# What makes a better minibinder against a bacterial DUF4253 domain-containing protein?

The target is a DUF4253 domain-containing protein from Bacteria, and the binder is an 80-residue minibinder.

Target sequence: MITHDEVMVRSAAADGAYPLLTLDEFFDGNEQEESLAPNQWGFGRPPLAEIVGRLRELERDGAVAWVRVQLHEETFEDSVEDVLAEGIAVCTTLDERVVDERLDAEELQYDGAFAGLVYDEEAFADVLAVPDGYRVLSIVWD

Starting binder: SMREVREKYKKYYTKYQEGKVKDPKFFEELIEEYQKVRLKYKAVRLKFIGKKISRKEYEREAAPILKELLAVAREMEKLL

The predicted pose of the binder on its target:
């Protein structure tokens, strides 16, 4: 898992913008089960291992150009040392209904996919190119 | 903040799971109340991240809900 210090270094280098993380950067070695969707703790959120397993399957789909982790803005508040995520960005030609079906939205207990990033685009660093015919969808749990 | 409230809830709920709360039946009612109020907060948060309301509107709408959540957490704390 990427460290909070590394996230803050990247943000500072991007003039305070929030870095978009890869699945490996956020999920690999992440033992903090509440780091994704922290406000859903105790209310039936599936384990991180199940969530990332489904996301990696989606990332391998030929209709998906990229997948990134969107950090919760609390990550950047004073005295916070946790790397917290609020959602997943998926760049795809698939529509929302197909994404929800592929991930099994009922089992993963997220609040459906919606168009765009969770914050305004200028809030993020490292926003990847969106190929012609693709769009960005966000999957959110909090 | 919502972070402050959820950390309190997590701590108190853990005590409940360990059998270390007074009046467990009333504590369970407070858990249900916390969840109902949390769903109000979640609805406002989803409007904000879905770009249906501004940050100012989100902060205005969330403030009383966070106060209500904190009040429930304080009632839970009395049962520890």
């Amino acid at each position: 898992m990427i460290t909070h210090d590394e996230v803050m270094v990247r943000s500072a280098a991007a003039d305070g913008a929030y870095p978009l993380l890869t699945l490996d950067e956020f999920f690999d070695g992440n033992e903090q089960e509440e780091s994704l969707a922290p406000n859903q703790w105790g209310f039936g959120r599936p384990p991180l291992a199940e969530i990332v397993g489904r996301l990696r399957e989606l990332e391998r789909d030929g209709a998906v150009a990229w997948v990134r982790v969107q950090l919760h803005e609390e990550t950047f508040e004073d005295s916070v040392e946790d790397v917290l995520a609020e959602g997943i960005a998926v760049c795809t030609t698939l529509d929302e209904r197909v994404v929800d079906e592929r991930l099994d939205a009922e089992e993963l207990q997220y609040d459906g996919a919606f168009a765009g990033l969770v914050y305004d685009e200028e809030a993020f660093a490292d926003v990847l190119a969106v190929p012609d015919g693709y769009r960005v969808l966000s999957i959110v749990w909090d | 903040s919502m972070r402050e409230v959820r950390e309190k809830y997590k701590k108190y709920y853990t005590k409940y799971q360990e059998g270390k709360v007074k009046d467990p039946k009333f504590f369970e009612e407070l858990i249900e109340e916390y969840q109902k109020v949390r769903l109000k907060y979640k609805a406002v948060r989803l409007k904000f991240i879905g770009k249906k309301i501004s940050r100012k509107e989100y902060e205005r709408e969330a403030a009383p809900i966070l106060k209500e959540l904190l009040a429930v957490a304080r009632e839970m704390e009395k049962l520890l």

Every structure here, and every gain, loss or tie, is a computed estimate and not a laboratory measurement.

## 1. T14→E, K42→R, R55→N, P64→L

This variant combines four changes to the binder, and it scores far below the starting design, which remains the best design so far. The model no longer places the binder reliably, so there are no new contacts to read. Before the changes, K42 on helix 2 forms a salt bridge with the target's D111, and R55 on helix 3 forms one with the target's E73. T14 and P64 have no steady contact with the target. K42→R keeps the positive charge, while R55→N gives one up opposite an acid. That loss may contribute, but the four changes can't be separated.

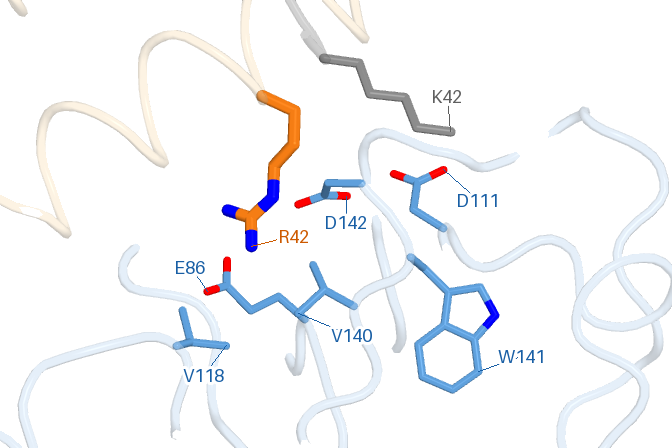
Close-up of K42→R, with the old side chain in gray, the new one in orange and the target's E86, D111, V118, V140, W141 and D142 in blue. Each close-up shows one of several predicted models, with close polar atoms joined by dashes; the text follows the consensus of the predictions, so the two can differ.

## 2. R3→N, R38→H, K42→R, K51→N

Again there are four changes, made to the starting design. Predicted affinity decreases sharply, and none of them is carried forward. In the best design so far, R3 on helix 1 lies against the target's E74 and V80. R38 on helix 2 hydrogen-bonds to the backbone of N39 and touches F43, K42 pairs with D111, and K51, in the loop after helix 2, hydrogen-bonds to the backbone of L117. The variant has no dependable pose to compare. Three of the four changes remove or weaken a positive charge on a binder that faces many acids, which is a plausible reason for the drop.

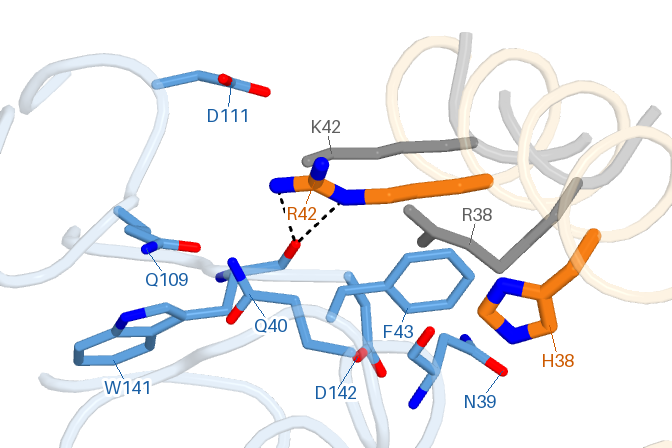
Close-up of K42→R and R38→H, with the target's N39, Q40, F43, Q109, D111, W141 and D142.

## 3. R6→N, K10→G, Y41→W

This variant is predicted to bind much more weakly than the best design so far, which stays unchanged. Two of the changes fall on busy helix 1 positions. R6 touches the target's P38 and N39, hydrogen-bonds to N39 and forms a salt bridge with E74. K10 forms a salt bridge with E34 and lies against W41. Y41, on helix 2, has only a marginal contact with N39. The modelled complex is too uncertain to show what replaces these contacts. N is uncharged and G has no side chain, so the likely cost is two lost charge pairings, though Y41→W can't be cleared.

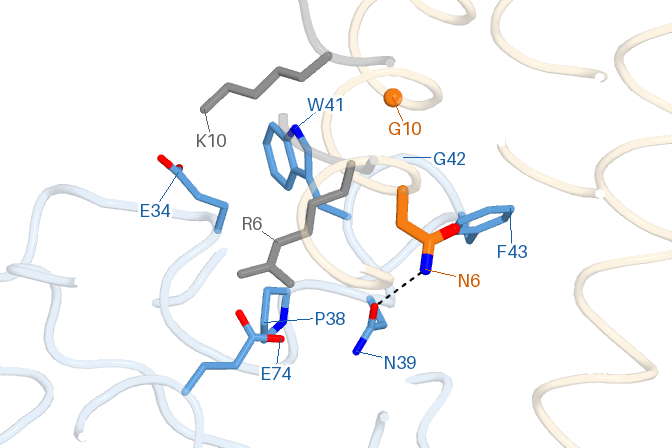
Close-up of R6→N and K10→G, with the target's E34, P38, N39, W41, G42, F43 and E74.

## 4. Y9→K, Q35→D, R55→F

With these three changes the design scores far below the best so far, and they are dropped. Y9 on helix 1 sits against two aromatic residues of the target, W41 and F43. Q35 on helix 2 also touches F43, and R55 pairs with E73. No trustworthy pose comes back for the variant. One inference is that Y9→K swaps an aromatic ring for a flexible charged chain beside aromatic partners, while R55→F removes a charge facing an acid. Which of these matters more is unknown.

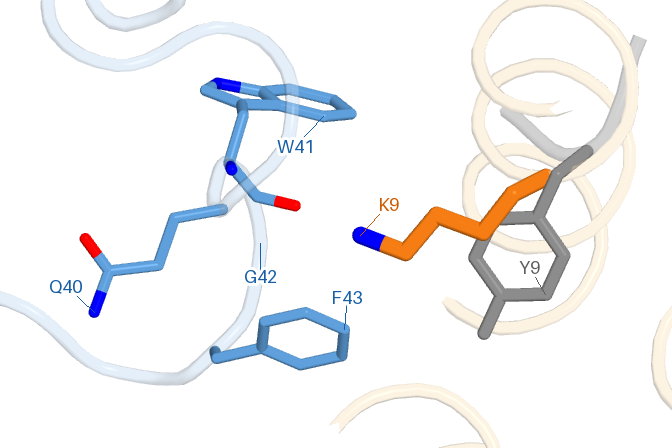
Close-up of Y9→K, with the target's Q40, W41, G42 and F43.

## 5. P24→T, Y34→F, Q35→D, E59→R

Predicted affinity stays about the same with these four changes, so the best design so far is kept as it was. This time the pose is readable. Y34 touches the target's F43, while F34 touches W41 instead. Q35 also touches F43, but D35 has no steady contact. P24 and E59 face no target residue before or after. Nearby, R6 and R38 gain contact with W41, while R6 loses N39, Y13 loses W41 and R38 loses its hydrogen bond to the backbone of N39. These gains and losses may roughly cancel.

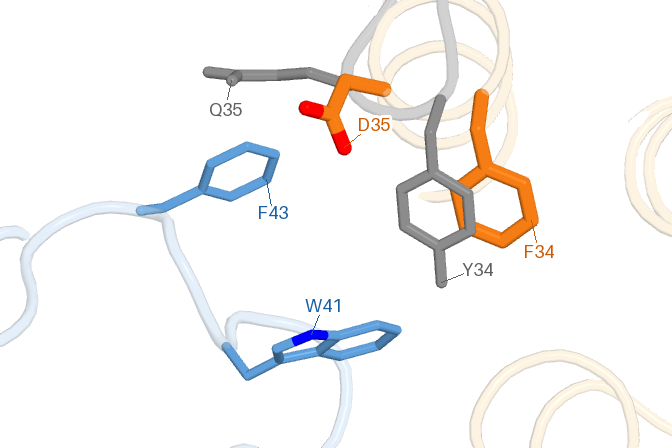
Close-up of Q35→D and Y34→F, with the target's W41 and F43.

## 6. R38→H, K42→E

Two helix 2 changes are made here, and the variant is predicted to bind more weakly than the best design so far, so neither is kept. H38 holds on to much of what R38 does: it still hydrogen-bonds to the backbone of the target's N39 and touches F43, and it adds contact with N39 itself. The larger shift is at position 42. K42 pairs with D111, whereas E42 hydrogen-bonds to Q40 and lies against D142. Placing a negative side chain among the target's acids is a likely handicap, although the R38 change comes with it.

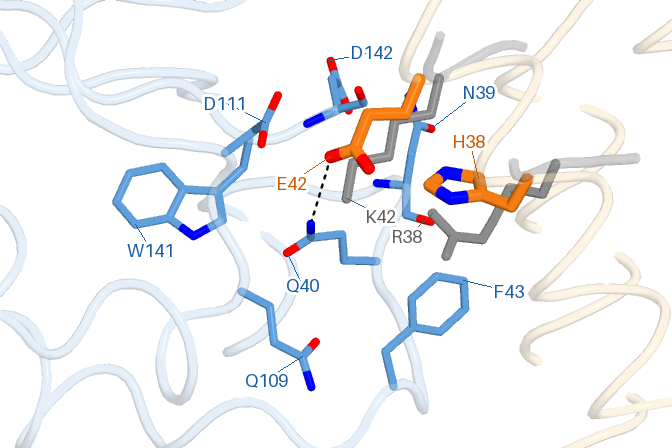
Close-up of R38→H and K42→E, with the target's N39, Q40, F43, Q109, D111, W141 and D142.

## 7. E7→N, Y34→F, R55→L, P64→I

This four-change variant scores far below the best design so far, and nothing is carried forward. E7 and P64 have no steady contact with the target to lose. Y34 touches F43, and R55 forms the salt bridge with E73. The model gives no reliable placement for the new side chains. R55→L puts a greasy, uncharged side chain opposite an acid, which is a reasonable suspect, but the contacts can't confirm it.

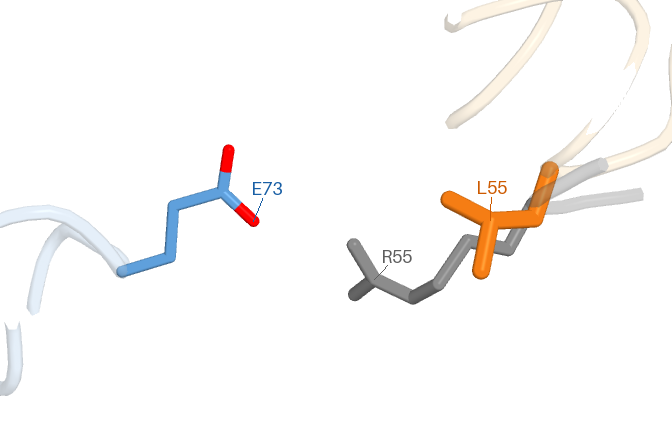
Close-up of R55→L, with the target's E73.

## 8. Y9→A, Y13→F

Both changes are on helix 1. The variant comes out level with the best design so far, which is therefore retained. A9 loses the contacts Y9 makes with the target's W41 and F43. F13 keeps Y13's contact with W41 and adds F43. The aromatic contact lost at position 9 may be partly recovered at position 13, which would fit a neutral result. I49 also loses its contact with E86.

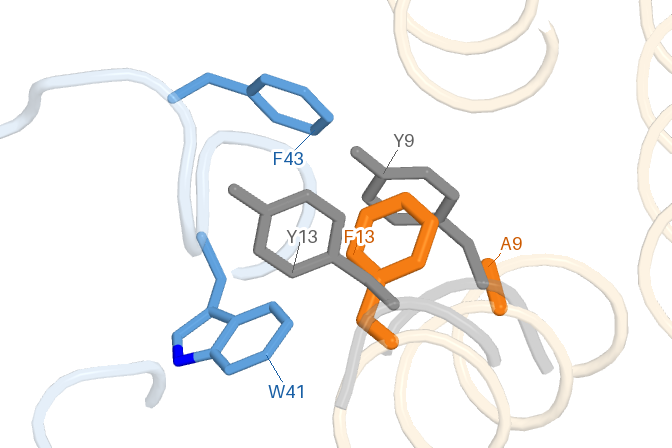
Close-up of Y13→F and Y9→A, with the target's W41 and F43.

## 9. R45→A, K51→R

Predicted affinity decreases with this pair, and the best design so far stands. R45, on helix 2, forms salt bridges with the target's E73 and E86 and hydrogen-bonds to Y119. A45 has no steady contact at all. R51, by contrast, does more than K51: it hydrogen-bonds to the backbone of both L117 and Y119, touches Y119 and forms a salt bridge with D120. The contacts suggest that losing the charge at 45 outweighs the gains at 51, but the two changes are not tested apart.

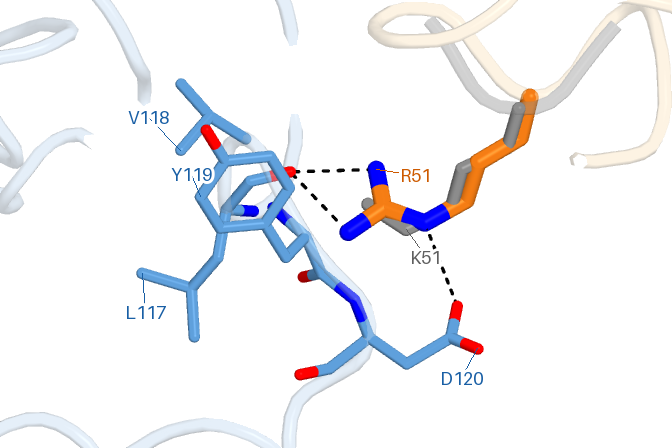
Close-up of K51→R, with the target's L117, V118, Y119 and D120.

## 10. R38→Q, Y41→P

Here the variant is predicted to bind far more weakly, and the best design so far is unchanged. R38 hydrogen-bonds to the backbone of the target's N39 and touches F43, while Y41 only grazes N39. The pose is too uncertain to compare contacts. P is known to disrupt helices, and position 41 is in helix 2, so damage to the binder's own fold is a fair guess. That leaves the effect of R38→Q unresolved.

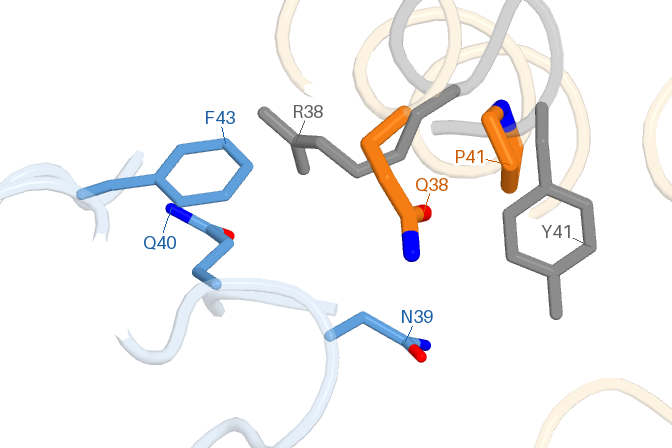
Close-up of R38→Q and Y41→P, with the target's N39, Q40 and F43.

## 11. Y9→F, K42→W

This variant scores above the best design so far and replaces it, so F9 and W42 are carried forward. F9 keeps Y9's contacts with the target's W41 and F43. W42 gives up K42's salt bridge with D111 but hydrogen-bonds to the same residue, and it also lies against V140, W141 and D142. A large aromatic side chain that can still hydrogen-bond seems to suit this mixed surface. Elsewhere, I31 gains F43, R38 gains N39 and R45 gains E86, while I49 loses E86 and V140. The two changes share the credit.

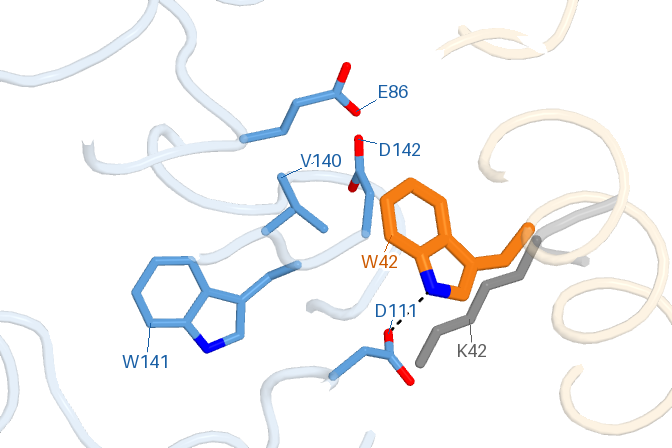
Close-up of K42→W, with the target's E86, D111, V140, W141 and D142.

## 12. F9→A, K10→E, R38→Y, R45→N

Made on the new best design, these four changes lower predicted affinity by a wide margin, and they are discarded. F9 touches the target's W41 and F43. K10 pairs with E34 and touches W41, and R38 hydrogen-bonds to the backbone of N39 and D142. R45 forms salt bridges with E73 and E86. No dependable pose emerges for the variant. Three positive charges are lost, and K10→E even sets an acid against an acid, so repulsion is a likely part of the problem.

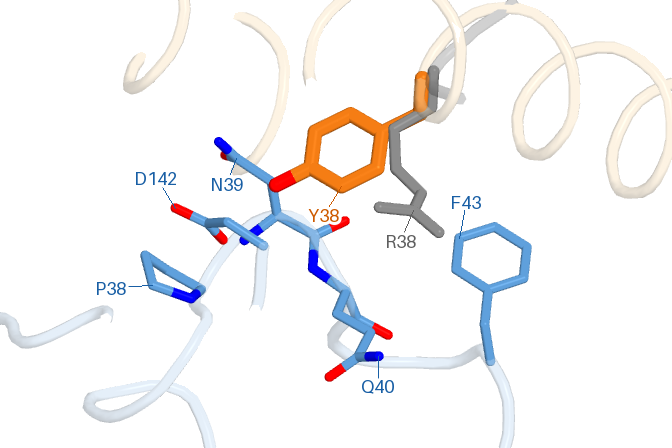
Close-up of R38→Y, the variant laid onto the earlier design's pose, with the target's P38, N39, Q40, F43 and D142.

## 13. M2→T, R38→Q, R45→Q

The result is a design predicted to bind far more weakly than the best so far, which is kept. M2, near the start of helix 1, touches the target's N39. R38 and R45 make the hydrogen bonds and salt bridges described above. The modelled placement can't be trusted, so the new contacts are unknown. Q is polar but uncharged and can't form a salt bridge with E73 or E86 from position 45, which may explain part of the loss.

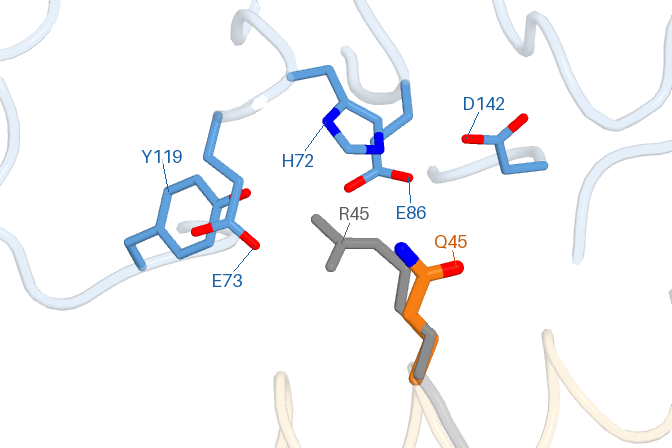
Close-up of R45→Q, the variant laid onto the earlier design's pose, with the target's H72, E73, E86, Y119 and D142.

## 14. M2→R, K10→H, Q35→N

Predicted affinity increases with these three changes, and all three join the best design so far. R2 still touches the target's N39, and N35 still touches F43. H10 loses K10's salt bridge with E34 but keeps contact with E34 and W41, and it adds a hydrogen bond to the backbone of P38. R38 now forms a salt bridge with D142 in place of a hydrogen bond to its backbone. Not everything improves, since R3 loses E74 and F9 loses W41. H is both aromatic and polar, which may suit a spot between W41 and E34, but the credit can't be divided.

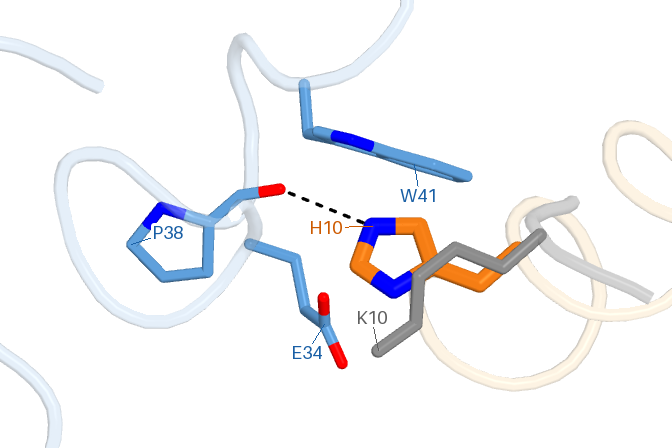
Close-up of K10→H, with the target's E34, P38 and W41.

## 15. H10→F, Y34→I, N35→I, R45→K

This variant scores far below the best design so far, and none of its changes is adopted. H10 touches the target's E34 and W41 and hydrogen-bonds to the backbone of P38. Y34 and N35 both touch F43, and R45 pairs with E73 and E86. The prediction offers no reliable new pose. R45→K keeps the charge, so charge loss can't be blamed there. H10→F, Y34→I and N35→I all remove polar groups, a more likely source of trouble.

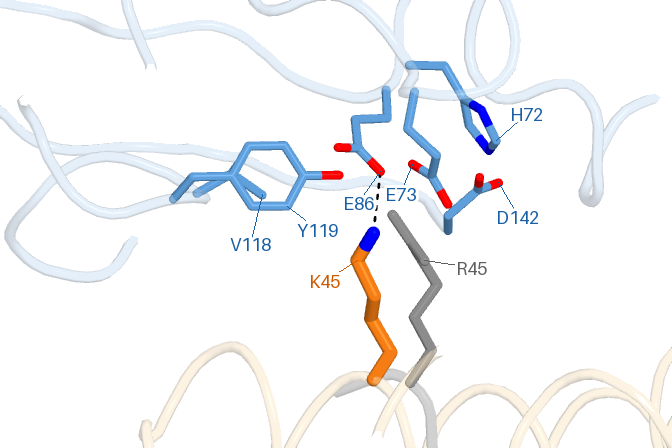
Close-up of R45→K, with the target's H72, E73, E86, V118, Y119 and D142.

## 16. R6→F, F9→Y, Y34→H, F48→L

With these four changes the variant is predicted to bind much more weakly, and the best design so far remains. R6 hydrogen-bonds to the target's N39 and forms a salt bridge with E74. F9 and Y34 touch F43, while F48, on helix 2, makes only slight contact with E73 and Y119. The new contacts can't be read with any confidence. R6→F removes a charge opposite E74, which probably hurts, but three other changes accompany it.

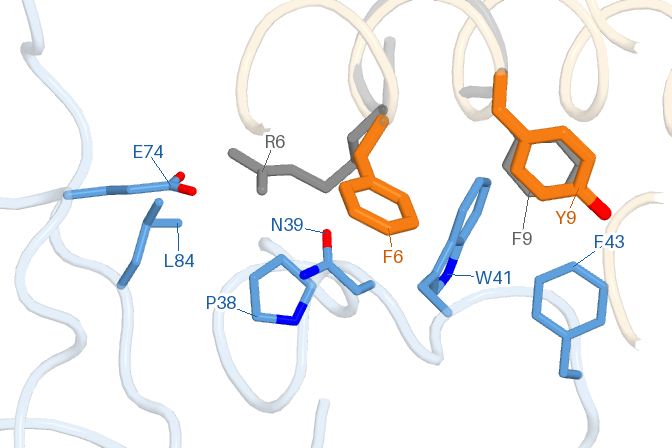
Close-up of R6→F and F9→Y, the variant laid onto the earlier design's pose, with the target's P38, N39, W41, F43, E74 and L84.

## 17. I31→Y, W42→I, F48→T

All three changes are on helix 2. The variant falls far below the best design so far and is set aside. W42 hydrogen-bonds to the target's D111 and touches V140, W141 and D142. I31 touches F43, and F48 sits loosely near E73 and Y119. The complex is not modelled with confidence. I is smaller than W, has no aromatic ring and can't hydrogen-bond through its side chain, so W42→I is a natural suspect, though not an isolated one.

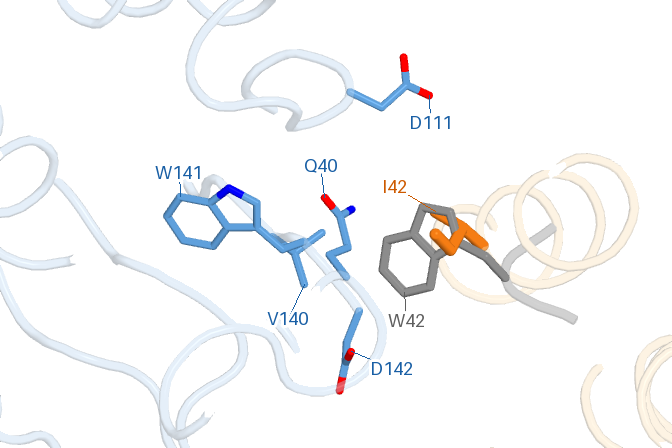
Close-up of W42→I, with the target's Q40, D111, V140, W141 and D142.

## 18. K8→L, K11→E, F48→W, K51→R

This variant is predicted to bind more tightly than the best design so far, and its four changes are carried forward. Positions 8 and 11 have no steady contact with the target before or after. W48 lies against the target's Y119, where F48 makes only a slight contact. K51 forms a salt bridge with D120. R51 keeps that and adds hydrogen bonds to the backbone of L117, V118 and Y119. R's larger polar, charged group may suit this stretch, but W48 could contribute just as well. R3 also regains E74, and I49 gains F114.

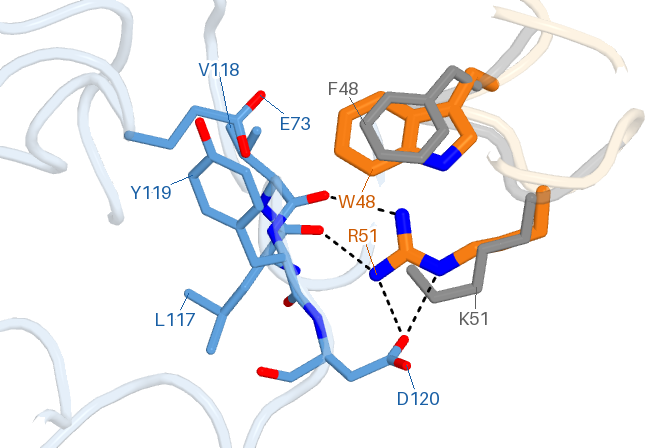
Close-up of K51→R and F48→W, with the target's E73, L117, V118, Y119 and D120.

## The final design

The last variant is the overall best, and it scores far above the starting design, with a confidently predicted interface.

Final binder: SRREVRELFHEYYTKYQEGKVKDPKFFEELIEEYNKVRLKYWAVRLKWIGRKISRKEYEREAAPILKELLAVAREMEKLL

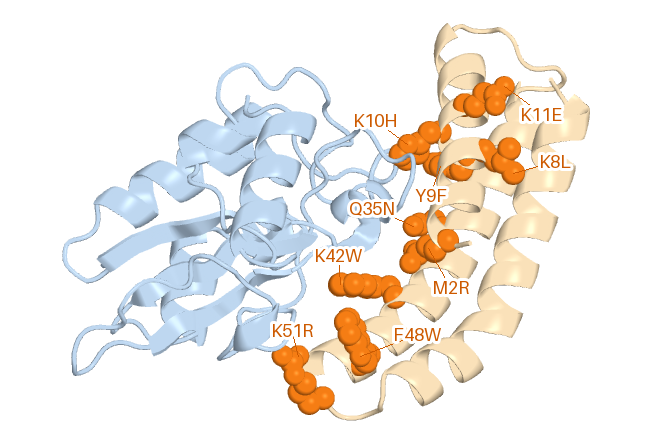
The whole final complex, with the target in pale blue, the binder in pale orange and the side chains that differ from the starting design as orange spheres.

## What this target wants from a binder

The predictions favor a binder that brings positive charge to the target's acids and aromatic rings to its exposed aromatic residues.

R is the safest choice at 6, 38, 45 and 55. In the final model these residues pair with E74, D142, E73 with E86, and E73 again. Every replacement tried at these positions comes with a lower score, always alongside other changes. Even R45→K fails to help, so charge alone may not be enough there. R at 51 appears in one weaker variant and one stronger one, and gains backbone hydrogen bonds in both.

Position 42 favors W, which reaches D111, V140, W141 and D142. R, E and I there all accompany losses. Position 10 does best with H, while G, E and F all appear in much weaker variants. Position 48 favors W over L or T.

Around W41 and F43, the predictions favor an aromatic residue at 9, 13 and 34, with some tolerance: A at 9 is neutral when F13 accompanies it, and F at 34 is neutral once and part of a large loss once. N suits position 35, whereas D gives mixed results and I comes with a large loss.

The changes to avoid are acids at 10 and 42, uncharged side chains in place of the key R residues, and P within helix 2. Because most changes were tested in groups, these are leanings and not proofs, and whether any of these designs really binds is still unknown.